Let's begin with a tyrosine. It sits in a loop of our target, a DUF3471 domain-containing protein from Telluribacter, and offers a binder both a ring to pack against and a hydroxyl for hydrogen bonding. Our binder is a nanobody. Nobody has measured binding here: every structure and outcome is a computed prediction.

Here is the target, possibly one domain of the protein: MKKLTLLLLLIWSAAQSQSVTTNNNSAPHKVEDYAGTYQFKDNEYLTNFVVKVTDGALYGEADGNGANKLLPQDQPDVFKSTSQYGSIITFRRDPTSKKVTGLVLRIMDTDMVAERKE

And here is the starting nanobody: QVQLQESGGGLVQAGDSLRLSCAASGRTPSSYTMGWFRQAPGKEREFVAGIDRMFSVTHYADFVKGRFTISRDNVKNTVYLQMNSLKPEDTAVYYCAAYKGALFNANAEKYDYWGQGTQVTVSS

Folding the sequences together gives this model.
């Protein structure tokens, strides 16, 4: 998104104190930015988290255990899974390129870090 | 390799309780996500209750919540299904199953190891 992202980002930056409208949604950050395979680091339970886009929505799947829809939250890059665990996925971006480089998966107050493999 | 053997089934009347046991050998049940499934004649095998490997969180099918309780005893290498307030609709062969994944899954196809099953028959 060029103009729409810039408009939403300008609203965020220009109105950080009070007039910021948190209408942030998937439009300023394309859902395709998140798609990929993420590999967990030093994790004895989980190996991979696969993110896919289907019909404009994000889905996440841990270790082939079944895909769950990822629902946008108010904070950019933060999603809540529809899984029965209610997992929170926070995507990480490179501060210079702004590309998604990884994610943190939070389940039951446990944070698990995964790096983008592709 | 884990081997699973169910026991505790039988013929009971509606309203009765039964406790099923699933004895594990070879590997401890805490190394697996464990599940109970059931299959009535002419029907597909369906999920009943589970306990995940990573968090030991219990999971129940909607039709058995409040009546059944799954638990795991790692000292005895046994998983239990306490079934209370049994109904004729609960009549089925009950299977214990194990799967290496860390998180719960209700899909029977994910489970690598299965017991031979124990019959539960609830008469009206």
């Amino acid at each position: 998104m060029k103009k729409l992202t810039l408009l939403l980002l300008l609203i965020w930056s220009a109105a950080q104190s009070q007039s910021v409208t948190t209408n942030n949604n998937s439009a300023p950050h394309k859902v395709e930015d998140y798609a990929g395979t993420y590999q967990f680091k030093d994790n004895e339970y989980l190996t991979n988290f696969v993110v896919k886009v289907t019909d404009g929505a994000l889905y996440g799947e841990a270790d082939g255990n079944g895909a769950n829809k990822l629902l946008p939250q108010d904070q950019p890059d933060v999603f809540k899974s529809t899984s029965q665990y209610g997992s929170i996925i926070t995507f990480r971006r490179d501060p210079t390129s702004k590309k998604v480089t990884g994610l943190v998966l939070r389940i039951m107050d446990t944070d698990m870090v995964a790096e983008r493999k592709e | 390799q884990v081997q699973l053997q169910e026991s505790g089934g039988g013929l009971v009347q509606a309203g009765d309780s039964l406790r099923l046991s699933c004895a594990a050998s070879g590997r401890t049940p805490s190394s697996y996500t464990m599940g109970w499934f059931r299959q009535a004649p002419g029907k597909e095998r369906e999920f009943v209750a589970g306990i995940d490997r990573m968090f030991s969180v219990t999971h129940y099918a909607d039709f058995v919540k409040g009546r059944f309780t799954i638990s795991r005893d790692n000292v005895k290498n046994t998983v239990y299904l306490q079934m209370n307030s049994l109904k004729p609709e609960d009549t089925a062969v009950y299977y214990c199953a194990a799967y290496k994944g860390a998180l719960f899954n209700a899909n029977a196809e994910k489970y690598d190891y299965w017991g031979q099953g124990t019959q539960v028959t609830v008469s009206s």

Numbering runs sequentially along each chain, without an antibody scheme. Our tyrosine is target Y85, surrounded by binder D52 and H59 from CDR2, and L103 and F104 from CDR3. CDR2 also covers target Y45 and a mostly hydrophobic patch of I107, M108, T110 and M112, while CDR3 hydrogen-bonds to the target loop at G64 and N65. Each round edits the baseline, meaning the best design so far.

## Round 1: position 53

We change R to L at position 53, in CDR2, and predicted binding is weaker. The arginine lies against target Y45, whereas leucine finds no steady partner. Binder S31 picks up Y45, but contacts with target M112, N65 and I107 drop away, so the cost may lie beyond the edited residue. We keep arginine.

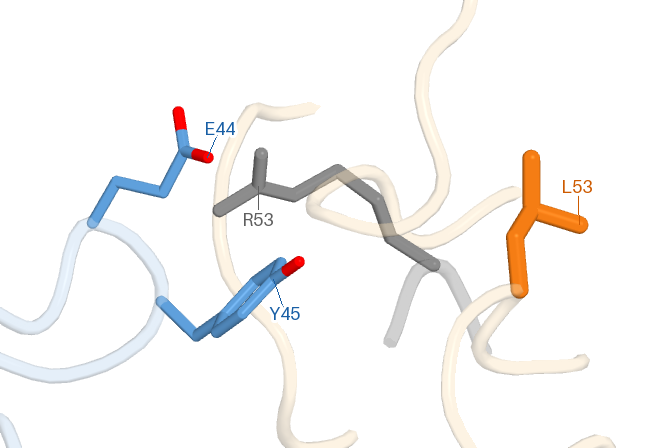
R to L at position 53 near target E44 and Y45, with the old side chain gray, the new one orange and target residues blue. Throughout, dashed lines are the polar contacts of just the one model drawn; the discussion ignores those that don't recur across predictions.

## Round 2: position 55

With F to I at position 55, also in CDR2, the modelled interaction gets weaker. Phenylalanine spans target I107, M108 and T110; isoleucine reaches only M108. Although binder M54 takes over I107 and T110, CDR3 loses contacts. A broad ring seems to cover this patch better, and it stays.

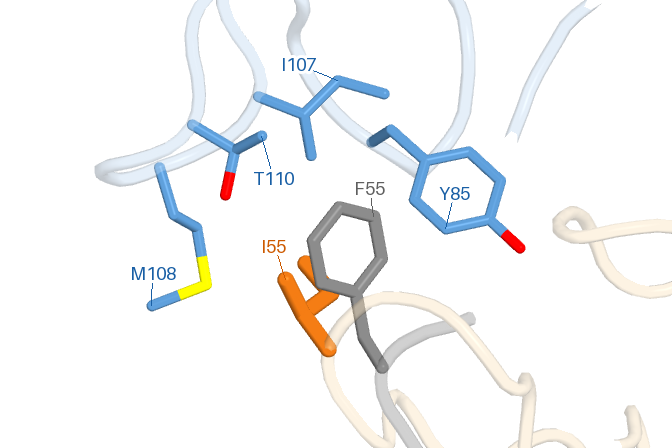
F to I at position 55, with target Y85, I107, M108 and T110.

## Round 3: positions 105 and 110

Now to CDR3: N to W at position 105, and K to L at position 110. Predicted binding is far weaker. In the baseline, N105 hydrogen-bonds to target N65, and K110 to the backbone of target G64. The variant cannot be placed reliably, so we can only infer that these greasy replacements suit the polar loop poorly. Neither is kept.

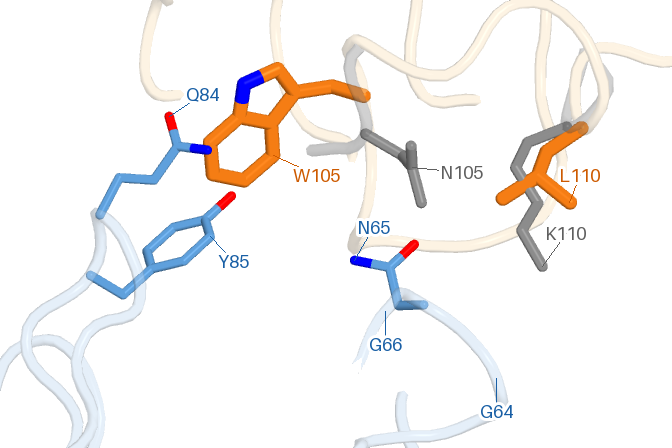
N to W at position 105 and K to L at position 110, laid onto the earlier pose, with target G64, N65, G66, Q84 and Y85.

## Round 4: positions 55 and 103

Pair F to V at position 55 with L to K at position 103, and the modelled interaction gets much weaker. Binder L103 normally nestles among target L46, Y85 and I107. Lysine would bring a charge into that hydrophobic spot, while valine would cover less of the neighbouring patch. Either could explain why no dependable complex emerges, and the baseline stands.

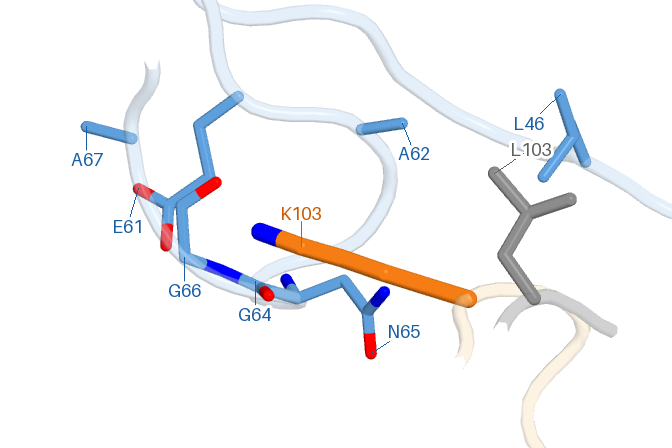
L to K at position 103, laid onto the earlier pose, with target residues including L46, E61 and N65.

## Round 5: position 54

Next comes M to I at position 54, in CDR2, and predicted binding is weaker. Methionine touches target Y45 and M112, but isoleucine holds only Y45, and binder R53, L103 and F104 lose some packing too. The longer, flexible chain probably supplies the reach to M112, so we retain it.

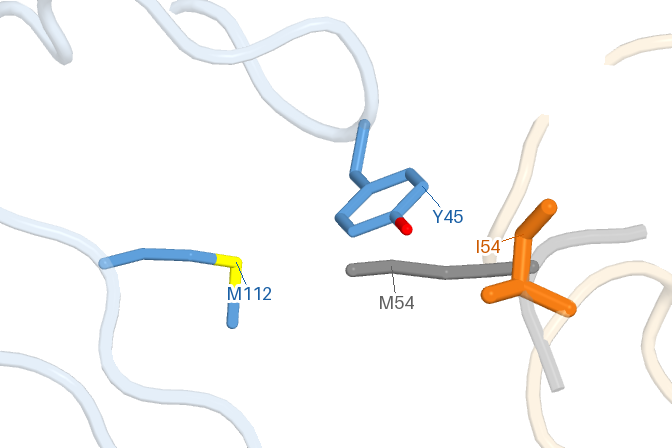
M to I at position 54, with target Y45 and M112.

## Round 6: positions 104 and 105

We try F to L at position 104 alongside N to T at position 105. The modelled interaction gets weaker. Leucine preserves the backbone hydrogen bond to target Y85 but gives up the ring's packing against Q84 and Y85. Threonine still bonds to the backbone of target N65, though no longer to its side chain. Binder H59 also loses its hydrogen bonds to Q84 and Y85. We can't apportion the damage, and both edits are dropped.

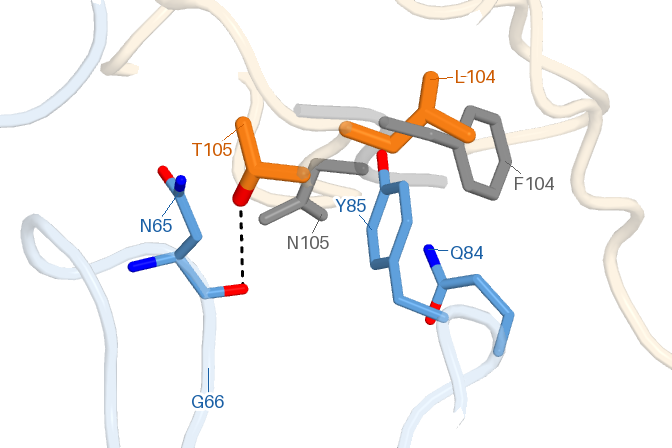
F to L at position 104 and N to T at position 105, with target N65, G66, Q84 and Y85.

## Round 7: positions 29 and 106

Take P to T at position 29, in CDR1, with A to D at position 106, in CDR3. Predicted binding is stronger. Neither position touches the target steadily, before or after. The nanobody shifts, and its R53 slips off target Y45. The contacts don't explain the gain, but both edits enter the baseline.

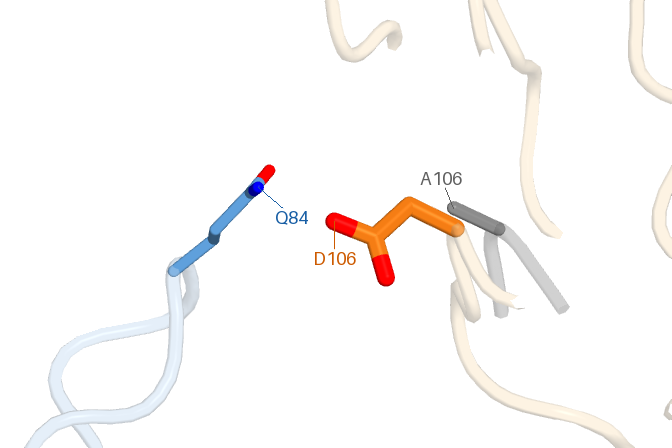
A to D at position 106, with target Q84.

## Round 8: positions 55 and 104

After F to N at position 55 and F to V at position 104, predicted binding is far weaker. One ring had covered the patch around target M108, and the other had rested on Q84 and Y85. With no trustworthy structure to inspect, lost hydrophobic packing is only a plausible cause. We discard the pair.

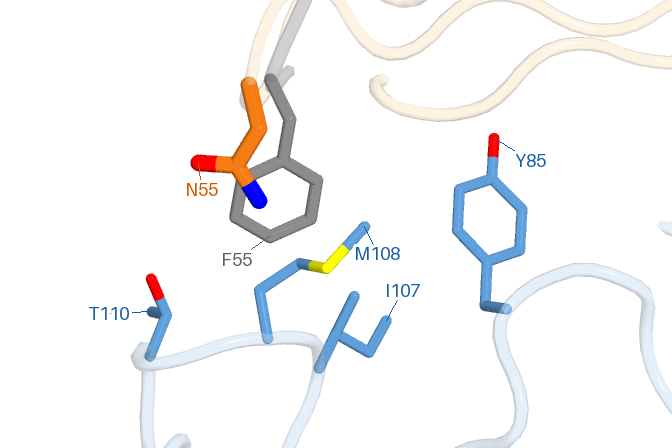
F to N at position 55, with target Y85, I107, M108 and T110.

## Round 9: positions 55 and 103

Here we have F to P at position 55 and L to F at position 103, and the modelled interaction gets much weaker. The nanobody's placement becomes uncertain. Proline removes the ring from the hydrophobic patch and may distort CDR2, while phenylalanine may crowd the space between target L46, Y85 and I107. Neither goes forward.

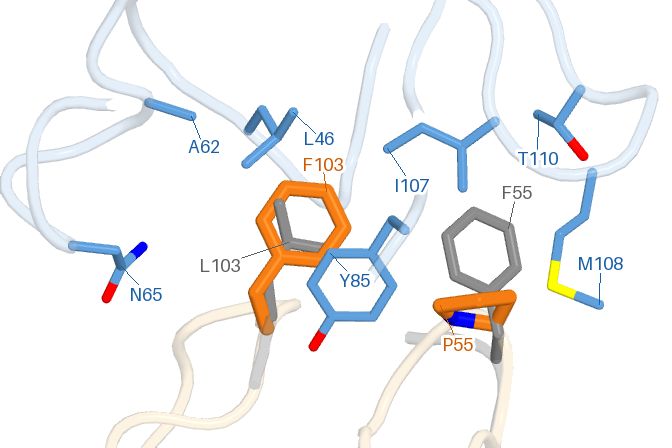
L to F at position 103 and F to P at position 55, with target residues including L46, Y85, I107 and M108.

## Round 10: position 52

A single edit, D to V at position 52, leaves predicted binding far weaker. The aspartate hydrogen-bonds to target Y85 and packs against it. Valine's side chain cannot make that bond, and the variant finds no convincing way to dock. This suggests that the polar contact anchors CDR2, and aspartate stays.

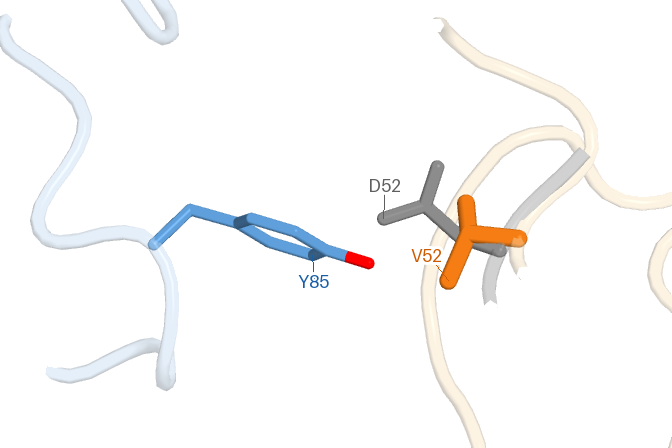
D to V at position 52, with target Y85.

## Round 11: positions 53 and 57

Still in CDR2, we combine R to W at position 53 with V to R at position 57. The modelled interaction gets weaker. Tryptophan packs against target Y45, which the old arginine only grazed. Position 57 trades target M108 for Y85 and a hydrogen bond to the backbone of Q84. But the nanobody moves, and its Y99 loses the hydrogen bond to target N65, which may outweigh those gains. We return to the baseline.

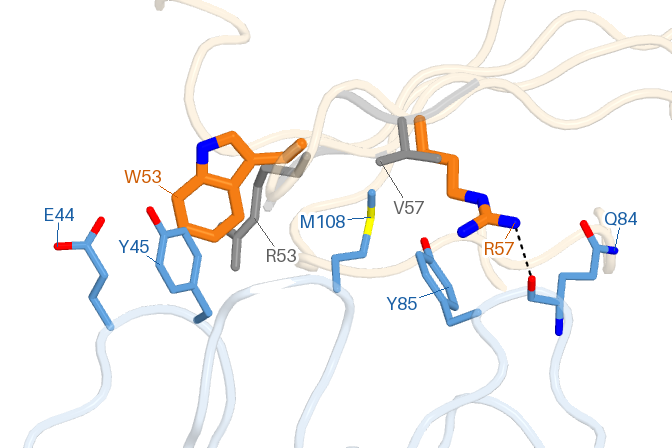
V to R at position 57 and R to W at position 53, with target E44, Y45, Q84, Y85 and M108.

## Round 12: position 103

What about L to I at position 103? Predicted binding is weaker. Isoleucine keeps target L46 and Y85 but exchanges I107 for N65. The pose changes, breaking hydrogen bonds from binder Y99 to target N65 and from binder N105 to its backbone. Because these side chains are isomers, shape looks like the issue. Leucine remains.

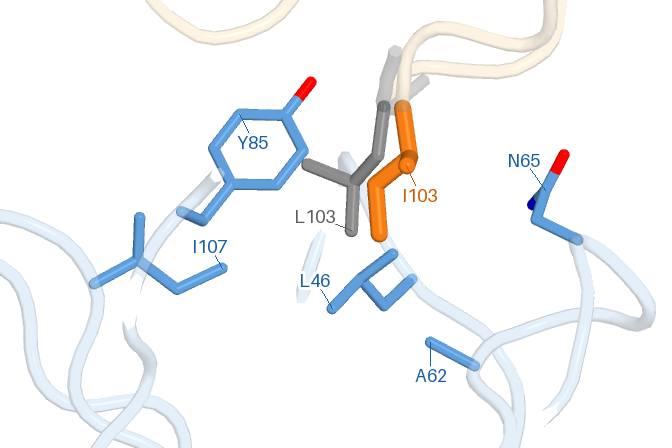
L to I at position 103, with target L46, A62, N65, Y85 and I107.

## Round 13: positions 52 and 53

With D to S at position 52 and R to N at position 53, the modelled interaction gets much weaker. No reliable pose appears. Binder R53 was only brushing target E44 and Y45, so round 10 makes the loss of aspartate's bond to Y85 the likelier cause, though this pair doesn't isolate it. Both edits are set aside.

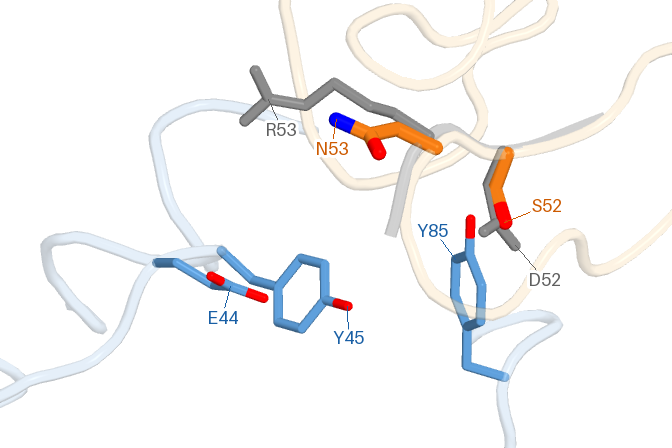
D to S at position 52 and R to N at position 53, with target E44, Y45 and Y85.

## Round 14: position 57

We change V to S at position 57, and predicted binding is stronger. Valine leans on target M108; serine hardly reaches it, and binder R53 settles back against target Y45. Perhaps a small polar residue lets CDR2 sit more comfortably. Serine joins the baseline.

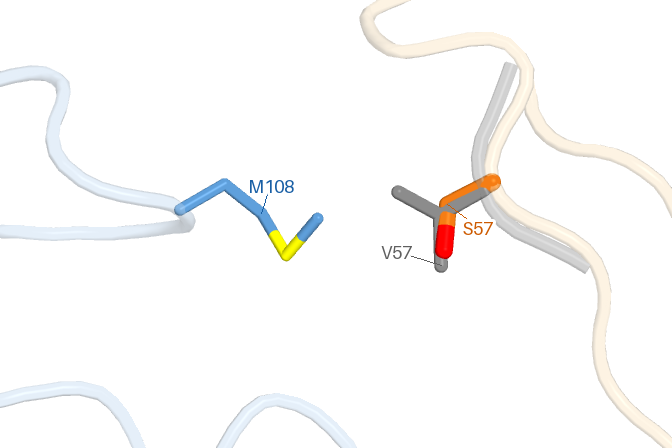
V to S at position 57, with target M108.

## Round 15: positions 104 and 105

Put F to L at position 104 together with N to P at position 105, and the modelled interaction gets stronger. Leucine keeps the backbone hydrogen bond to target Y85, but loses the ring's packing and a backbone bond to N65. Proline rests against target N65 without asparagine's hydrogen bonds. Binder L103 and K110 also let go of target I107 and G64, respectively.

In return, binder D106 forms a backbone-to-backbone hydrogen bond with N65, and binder D52 and H59 gain packing against Y85 and Q84. Proline may hold CDR3 in a favorable shape. Recall that the same leucine lost alongside threonine, on an earlier baseline, so context seems to matter. We keep both edits.

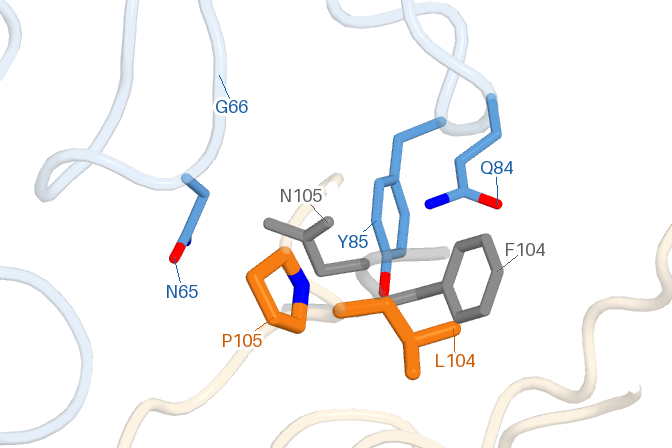
F to L at position 104 and N to P at position 105, with target N65, G66, Q84 and Y85.

## What this target wants

The best design overall carries T29, S57, L104, P105 and D106. Its predicted binding is far stronger than at the start, and its interface is modelled with confidence.

Here is its sequence: QVQLQESGGGLVQAGDSLRLSCAASGRTTSSYTMGWFRQAPGKEREFVAGIDRMFSSTHYADFVKGRFTISRDNVKNTVYLQMNSLKPEDTAVYYCAAYKGALLPDNAEKYDYWGQGTQVTVSS

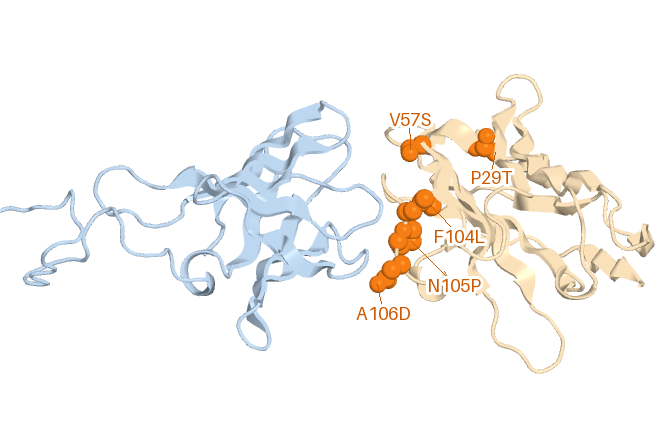
The final complex, with the target pale blue, the binder pale orange and side chains that differ from the start as orange spheres.

So we come back to target Y85. Around it, the predictions favor a hydrogen-bonding aspartate at binder position 52 and a leucine at 103, supported by H59 and the backbone of position 104. For target Y45 and the hydrophobic patch, they favor a long methionine at 54 and an aromatic ring at 55. Nearby, arginine remains the choice at 53, and a small serine does best at 57.

Along the target's N65 loop, the favored arrangement has hydrogen bonds from binder Y99 and the backbone of D106, with leucine and proline paired at 104 and 105. The predictions argue against replacing D52, putting isoleucine at 54, 55 or 103, or pairing large greasy residues at 105 and 110. Charge or extra bulk at 103 looks risky too, though we only see those alongside the loss of the ring at 55.